Designing a minibinder against a Clostridium HTH lysR-type domain-containing protein

The target is an HTH lysR-type domain-containing protein from Clostridium: MTLQQLKYVIEVAERGSMSVAAKSLFIAQPSLSNAIKELEKEIKINIFIRSNKGIRISSEGREFLGYAKQVIKQVLKIWYKPRI

The starting binder is: SAKEALKAIQEKLRRAIEKQKPYAETDEEKEKVKEYLKALKAIDDALDDPDVELDEEAVTQALLSMVALIVLLRAIERKKEEEEEEENQ

Modelled complex:
Amino acid sequence: MTLQQLKYVIEVAERGSMSVAAKSLFIAQPSLSNAIKELEKEIKINIFIRSNKGIRISSEGREFLGYAKQVIKQVLKIWYKPRI
Amino acid sequence: SAKEALKAIQEKLRRAIEKQKPYAETDEEKEKVKEYLKALKAIDDALDDPDVELDEEAVTQALLSMVALIVLLRAIERKKEEEEEEENQ
């Protein structure tokens, strides 16, 4: 998977809306939706659940994002050292 | 140290994959377990070699893919536990 795919997933999760996230990312909503679907197919996890009330995150999606954010935080600590 | 922190992350992921390995059911899942354990070994060896420079983006993307596999295998484990509970009722 790519870091751009993770960035897209995080934005959708934070906004709670595919369309709002797409506007925030300055990309077309079909492009955002397809990128997320391709990731979910690759990792075999349905991160988001569609409903009549919009989009929500699955329990597997919450678990994945929790660990993924921890990995990102540690990588930033390792490779993006504080400016002194 | 930064190397010690990354060694800790990869060791935690290695242990998590080993714990979840029995829940790999499809050939694809089993192949990913083998591939990711091999990749973790390569990352660990690279961390011990001062002449090898790690590609931050490639390492991060590999670690994220391993997290995805662990989450998938844990979901398979939970589904099996639910099926066993239903059979016992």
């Amino acid at each position: 998977m790519t870091l751009q795919q993770l960035k897209y997933v995080i934005e959708v999760a934070e906004r709670g809306s595919m369309s709002v996230a797409a506007k925030s990312l300055f990309i077309a909503q079909p492009s955002l939706s397809n990128a997320i679907k391709e990731l979910e197919k690759e990792i075999k996890i349905n991160i988001f659940i569609r409903s009549n009330k919009g989009i929500r995150i699955s329990s597997e999606g919450r678990e994945f994002l929790g660990y993924a954010k921890q990995v990102i935080k540690q990588v930033l600590k390792i490779w993006y050292k504080p400016r002194i | 140290s930064a190397k010690e922190a990354l060694k800790a992350i990869q060791e935690k992921l290695r242990r998590a994959i080993e714990k979840q390995k029995p829940y790999a059911e499809t050939d694809e899942e089993k192949e990913k377990v083998k591939e990711y354990l091999k990749a973790l070994k390569a990352i660990d060896d690279a961390l011990d070699d001062p002449d090898v420079e790690l590609d931050e983006e490639a390492v991060t993307q590999a670690l994220l893919s391993m997290v995805a596999l662990i989450v998938l295998l844990r979901a398979i484990e939970r589904k099996k536990e639910e099926e066993e509970e239903e059979e016992n009722q």

All structures and binding outcomes here are computational estimates, and none has been measured.

The first design makes K32E and V71I in the starting binder, which serves as the template, and ranks far worse. In the template, K32 hydrogen bonds to the backbone of target E42, while V71 sits among target I45, E60, E63 and F64. The altered binder cannot be placed reliably, so the cause is unclear, and neither change is kept.

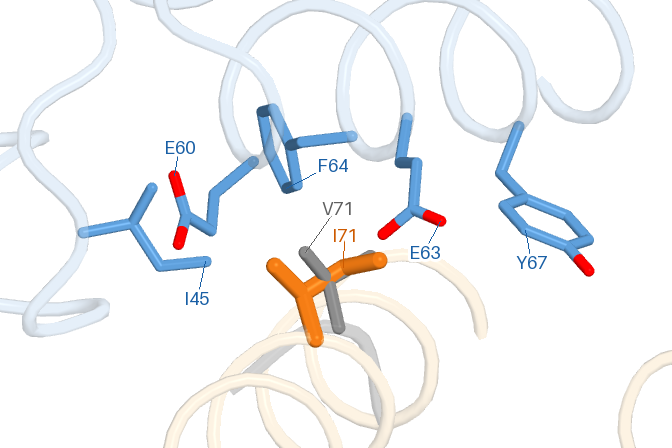
V71I beside target I45, E60, E63 and F64, with the old side chain gray, the new one orange and target residues blue. Dashes in these pictures mark polar contacts in a single prediction; a bond that most other predictions lack is treated as absent in the text.

I9L with S65A is predicted to weaken binding greatly. Binder residue 9, in helix 1, shifts from target Q74 to V71. In helix 3, alanine lacks the hydroxyl that bonds S65 to the backbone of target M1, which may contribute to the loss.

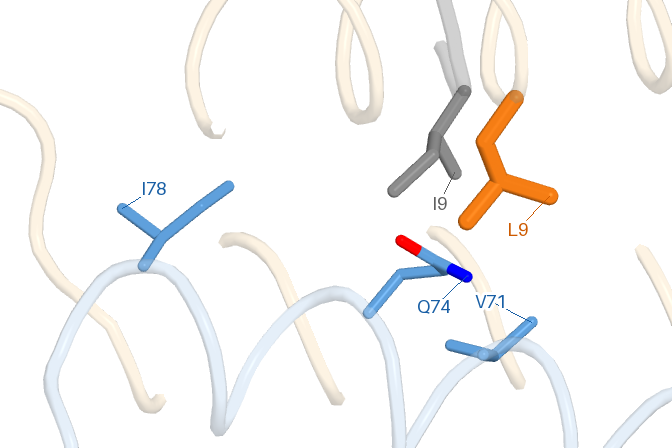
I9L near target V71, Q74 and I78.

With E56Y and A68S, predicted binding is sharply reduced. The tyrosine keeps target W79 and adds I78, and the serine still meets target I43 and F64. No lost contact explains the result, though a polar hydroxyl may be costly against those two hydrophobic residues.

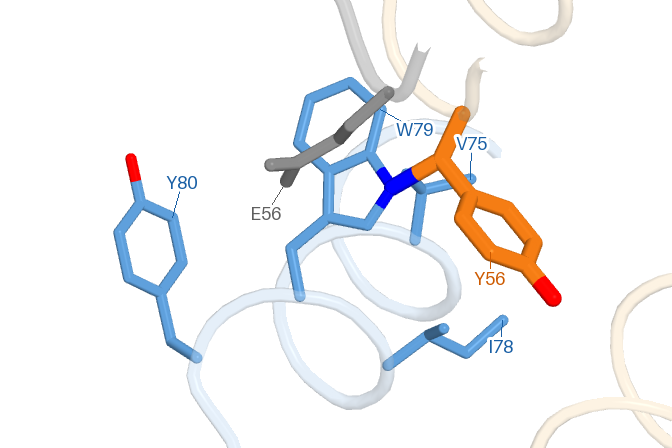
E56Y near target I78 and W79.

The predicted effect of A2P with R78M is negative. Binder residue 2 leaves target I78, and the uncharged methionine gives up the arginine's salt bridges to target E60 and E63. Neither new residue finds a lasting partner, and the template stays as it is.

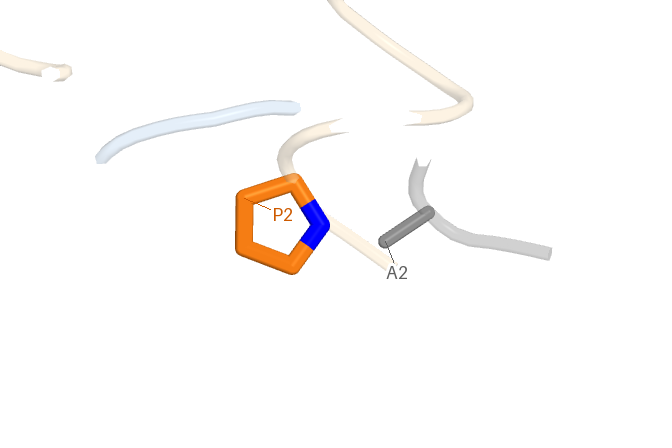
A2P, with the old binder overlaid on the new pose and no target residue near enough to draw.

E56M with T60L, both in helix 3, is predicted to strengthen binding. The methionine keeps contact with target W79. The threonine reaches only target L3 and V75, whereas the leucine also meets V71 and I72, and binder L64 gains target I72 too. Fuller coverage of this hydrophobic patch is a likely reason, though the two changes are not separated. This design becomes the template.

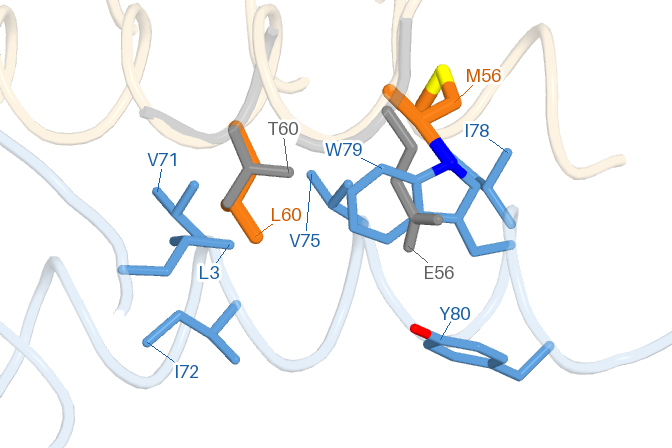
T60L and E56M among target L3, V71, I72, V75 and W79.

The design carrying L72Y and R74V ranks worse than the new template. The tyrosine lies against target K44 and I45, as the leucine does. Valine, however, can make neither the arginine's salt bridge to target E63 nor its hydrogen bond to target Y67, a plausible source of the drop.

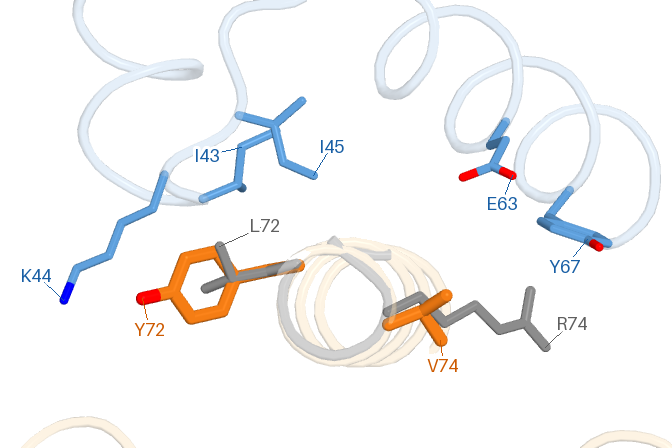
L72Y and R74V near target K44, I45, E63 and Y67.

Y36N with R74A is expected to give a much weaker binder. The links to target E63 and Y67 disappear again. Binder residue 36, in helix 2, has no consistent target contact in either form, so any cost of removing its ring may lie within the binder's own fold.

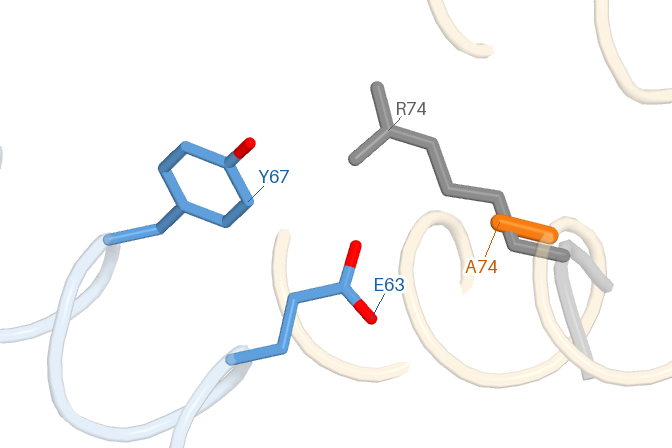
R74A opposite target E63 and Y67.

Predicted binding is reduced by S65M with A68L. The methionine only grazes target M1, without the serine's backbone hydrogen bond, while the leucine still meets target I43 and F64. Helix 1 gains contacts, but binder E57 loses target L3, and Q61 loses target T2 and its bond to the L3 backbone. The extra bulk may tilt the binder.

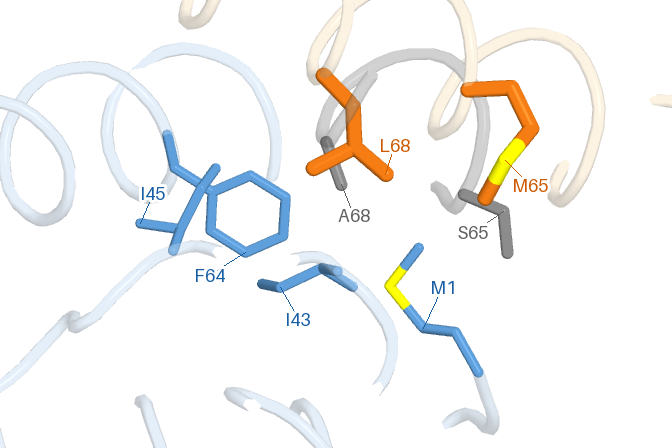
A68L and S65M beside target M1, I43 and F64.

K32Y with V67F ranks far worse. These changes remove the lysine that bonds to the backbone of target E42 and put a large ring where valine rests against target F64 and Y67. Crowding is possible, but the model gives no trustworthy arrangement to judge from.

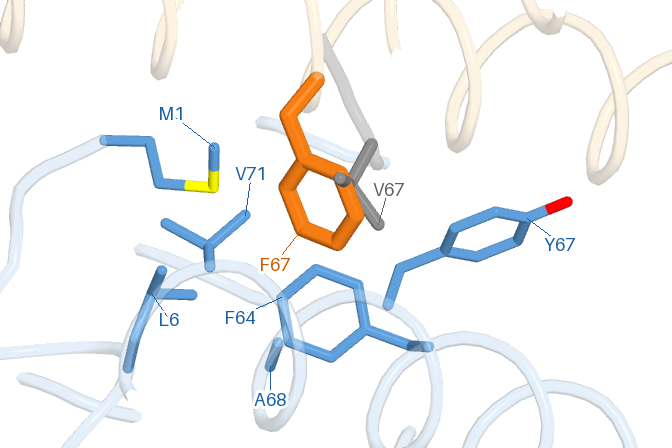
V67F near target F64, Y67, A68 and V71.

For M56Y with A75Y, the predicted effect is negative. Binder Y56 makes only glancing contact with target W79, and Y75 meets target E60 just as the alanine does. Binder L60 loses target I72 and L63 loses target V71, which may outweigh new contacts from helix 1.

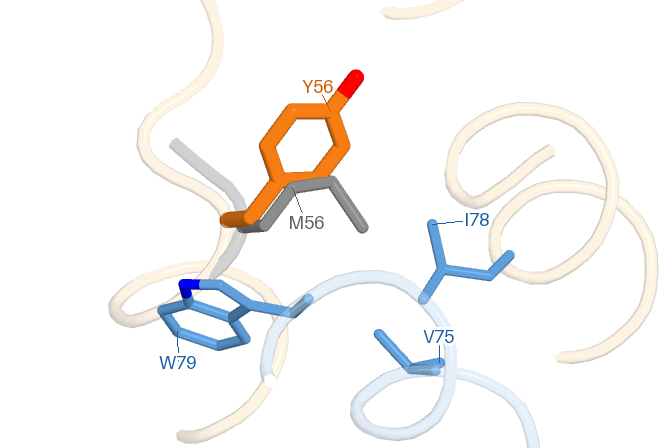
M56Y beside target V75, I78 and W79.

A2P with Q61L leaves predicted binding essentially unchanged. The proline stays against target I78. The leucine touches target M1, T2 and L3, perhaps offsetting the loss of the hydrogen bonds from binder Q61 and S65 to the target backbone. The tolerance of A2P here suggests that R78M is the costlier half of the earlier pair. The template is retained.

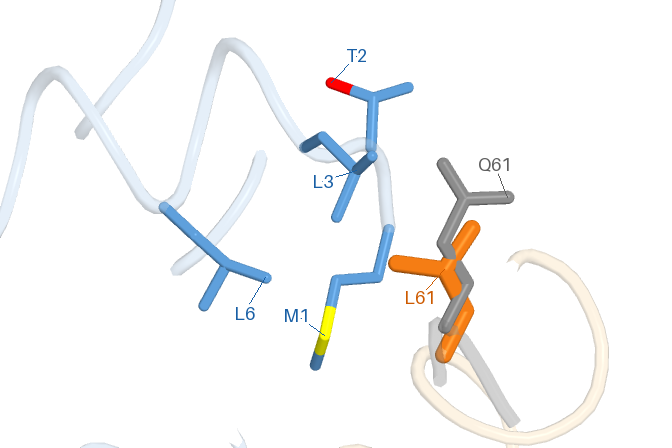
Q61L beside target M1, T2 and L3.

L64F with A68V is predicted to weaken binding substantially. The phenylalanine has the same neighbors as the leucine, target M1, L6, A68, V71 and I72, while the valine keeps target I43 but loses F64. Binder E57, L60 and Q61 also shed contacts, suggesting that the larger side chains disturb the seating of helix 3.

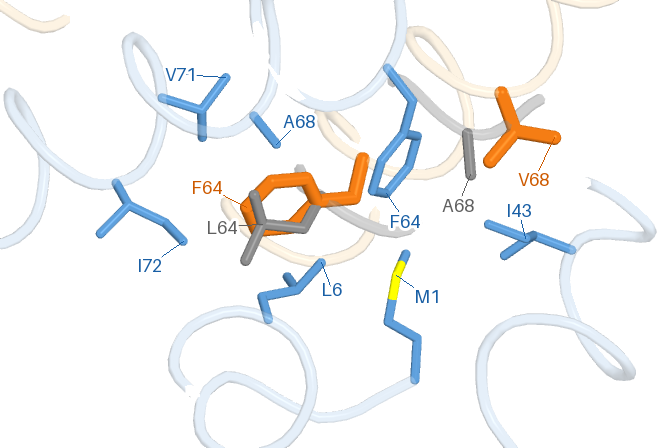
L64F and A68V among target M1, L6, I43, F64 and V71.

A much weaker binder is expected from L72M with R74E. The methionine keeps target K44 but loses I45. The glutamate forfeits the hydrogen bond to target Y67 and places a negative charge beside target E63, probably turning attraction into repulsion.

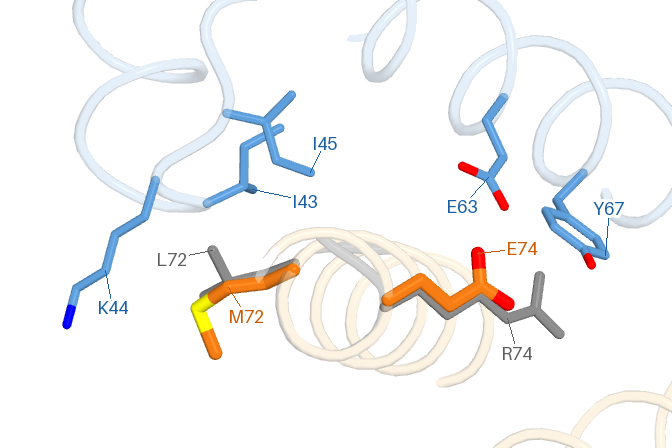
L72M and R74E near target K44, I45, E63 and Y67.

Q61H with L63W ranks worse. The histidine bonds to the backbone of target M1 instead of L3, and binder S65 loses its own bond to M1. The tryptophan adds target V75 to V71, but binder L64 loses target I72 and A2 loses target I78, so the gain comes with losses elsewhere.

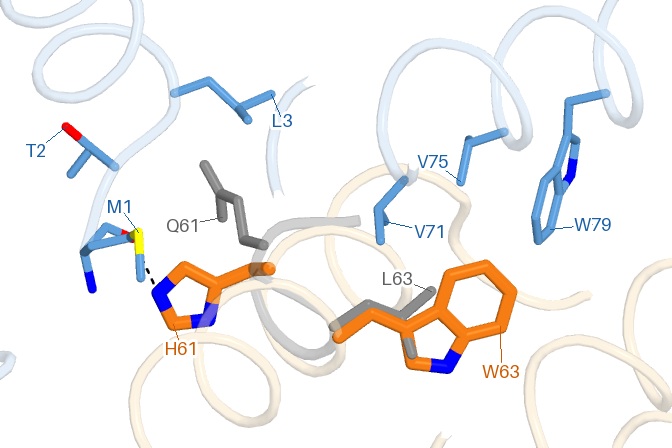
Q61H and L63W near target M1, L3, V71 and V75.

With L6V and L60Y, predicted binding is greatly reduced. Binder L60 contacts target L3, V71, I72 and V75, but tyrosine keeps only V75, and M56 comes away from target W79. The ring probably fits this patch poorly. Binder residue 6 has only a faint contact with target I78 to lose, though it may also support the fold.

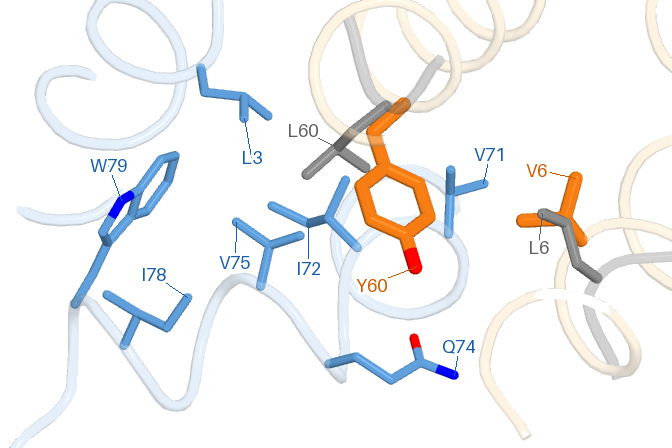
L60Y and L6V near target L3, V71, I72, V75 and I78.

E28D with M56Q ranks about the same as the template and is not carried forward. The shorter aspartate loses the salt bridge to target K44. The glutamine still lies against target W79, which binder V59 now touches too. Methionine therefore seems dispensable at 56, hinting that T60L supplies much of the earlier gain.

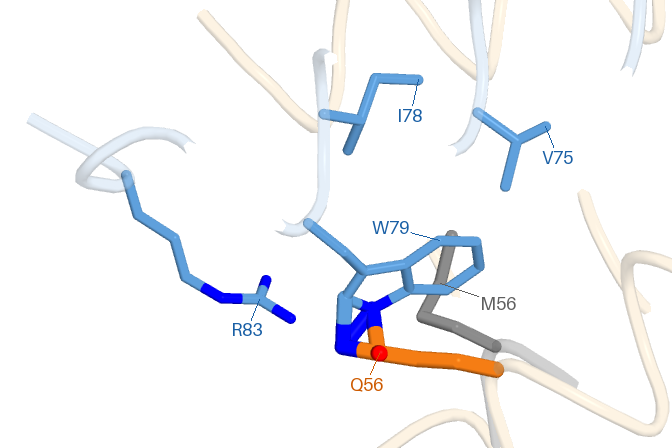
M56Q beside target I78 and W79.

Predicted binding is improved by A5D with E29D. Neither original residue has a stable target contact in the template, but D5 in helix 1 forms a salt bridge with target K77, and D29 in helix 2 forms one with target K44. Binder A2 moves from target I78 to K77, M56 gains target I78, and L64 loses target I72. The new charge pairs are the likely benefit, though their shares are unknown. This design becomes the template.

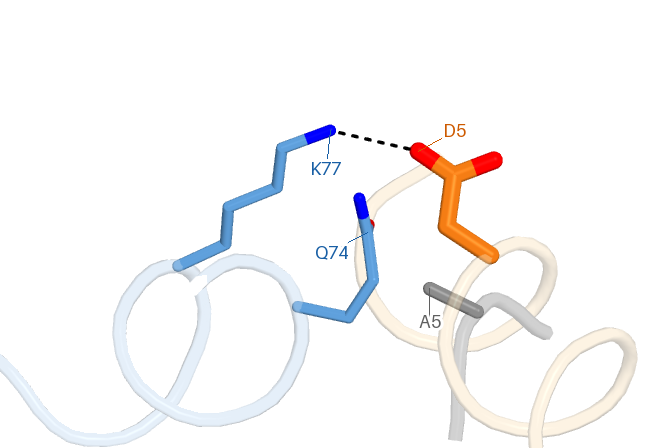
A5D near target Q74 and K77.

Q61Y with A68G is predicted to weaken binding. The tyrosine preserves the glutamine's contacts, including the bond to the backbone of target L3, and adds target M1, but binder S65 loses its hydrogen bond. Glycine hardly reaches target I43 and F64 and may also loosen the helix. Neither change is kept.

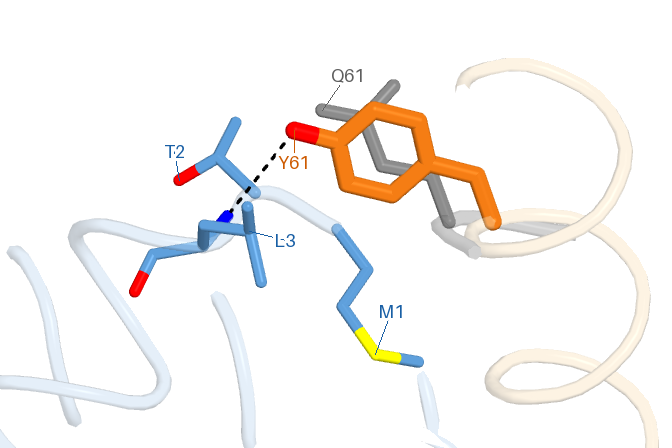
Q61Y beside target M1, T2 and L3.

The best design overall carries A5D, E29D, E56M and T60L, and ranks better than the starting binder, with a confidently predicted interface: SAKEDLKAIQEKLRRAIEKQKPYAETDEDKEKVKEYLKALKAIDDALDDPDVELDMEAVLQALLSMVALIVLLRAIERKKEEEEEEENQ

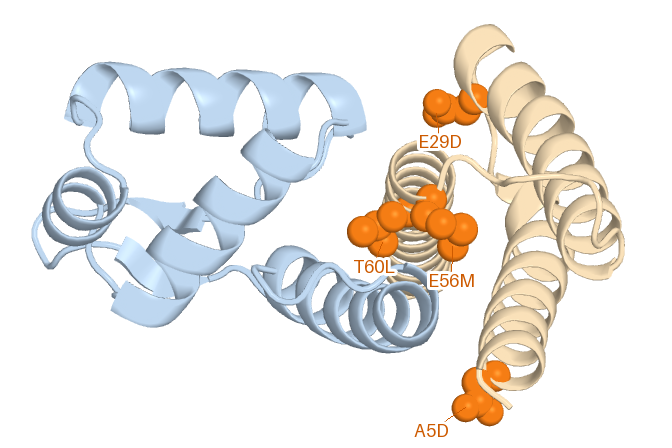
The whole final complex, with the target pale blue, the binder pale orange and side chains that differ from the start as orange spheres.

Against this target, the predictions favor a helix 3 face of small and medium aliphatic side chains: binder L60, L63, L64, V67, A68, V71 and L72. Leucine at 60 covers the patch around target V71, I72 and V75 more fully than threonine or tyrosine. Alanine appears to suit 68, since every design with a larger, smaller or more polar residue there ranks worse. A flexible methionine or glutamine serves at 56, against target W79. Binder Q61 and S65 bond to the target's N-terminal backbone, although leucine appears tolerable at 61.

Around this core, the predictions favor complementary charge: arginines at binder 74 and 78 for target E63 and E60, and acidic residues at binder 5 and 29 for target K77 and K44. They disfavor designs that remove those arginines, replace binder K32 or S65, or add aromatic rings along helix 3. Because every change is made alongside another, these preferences for single positions remain inferences.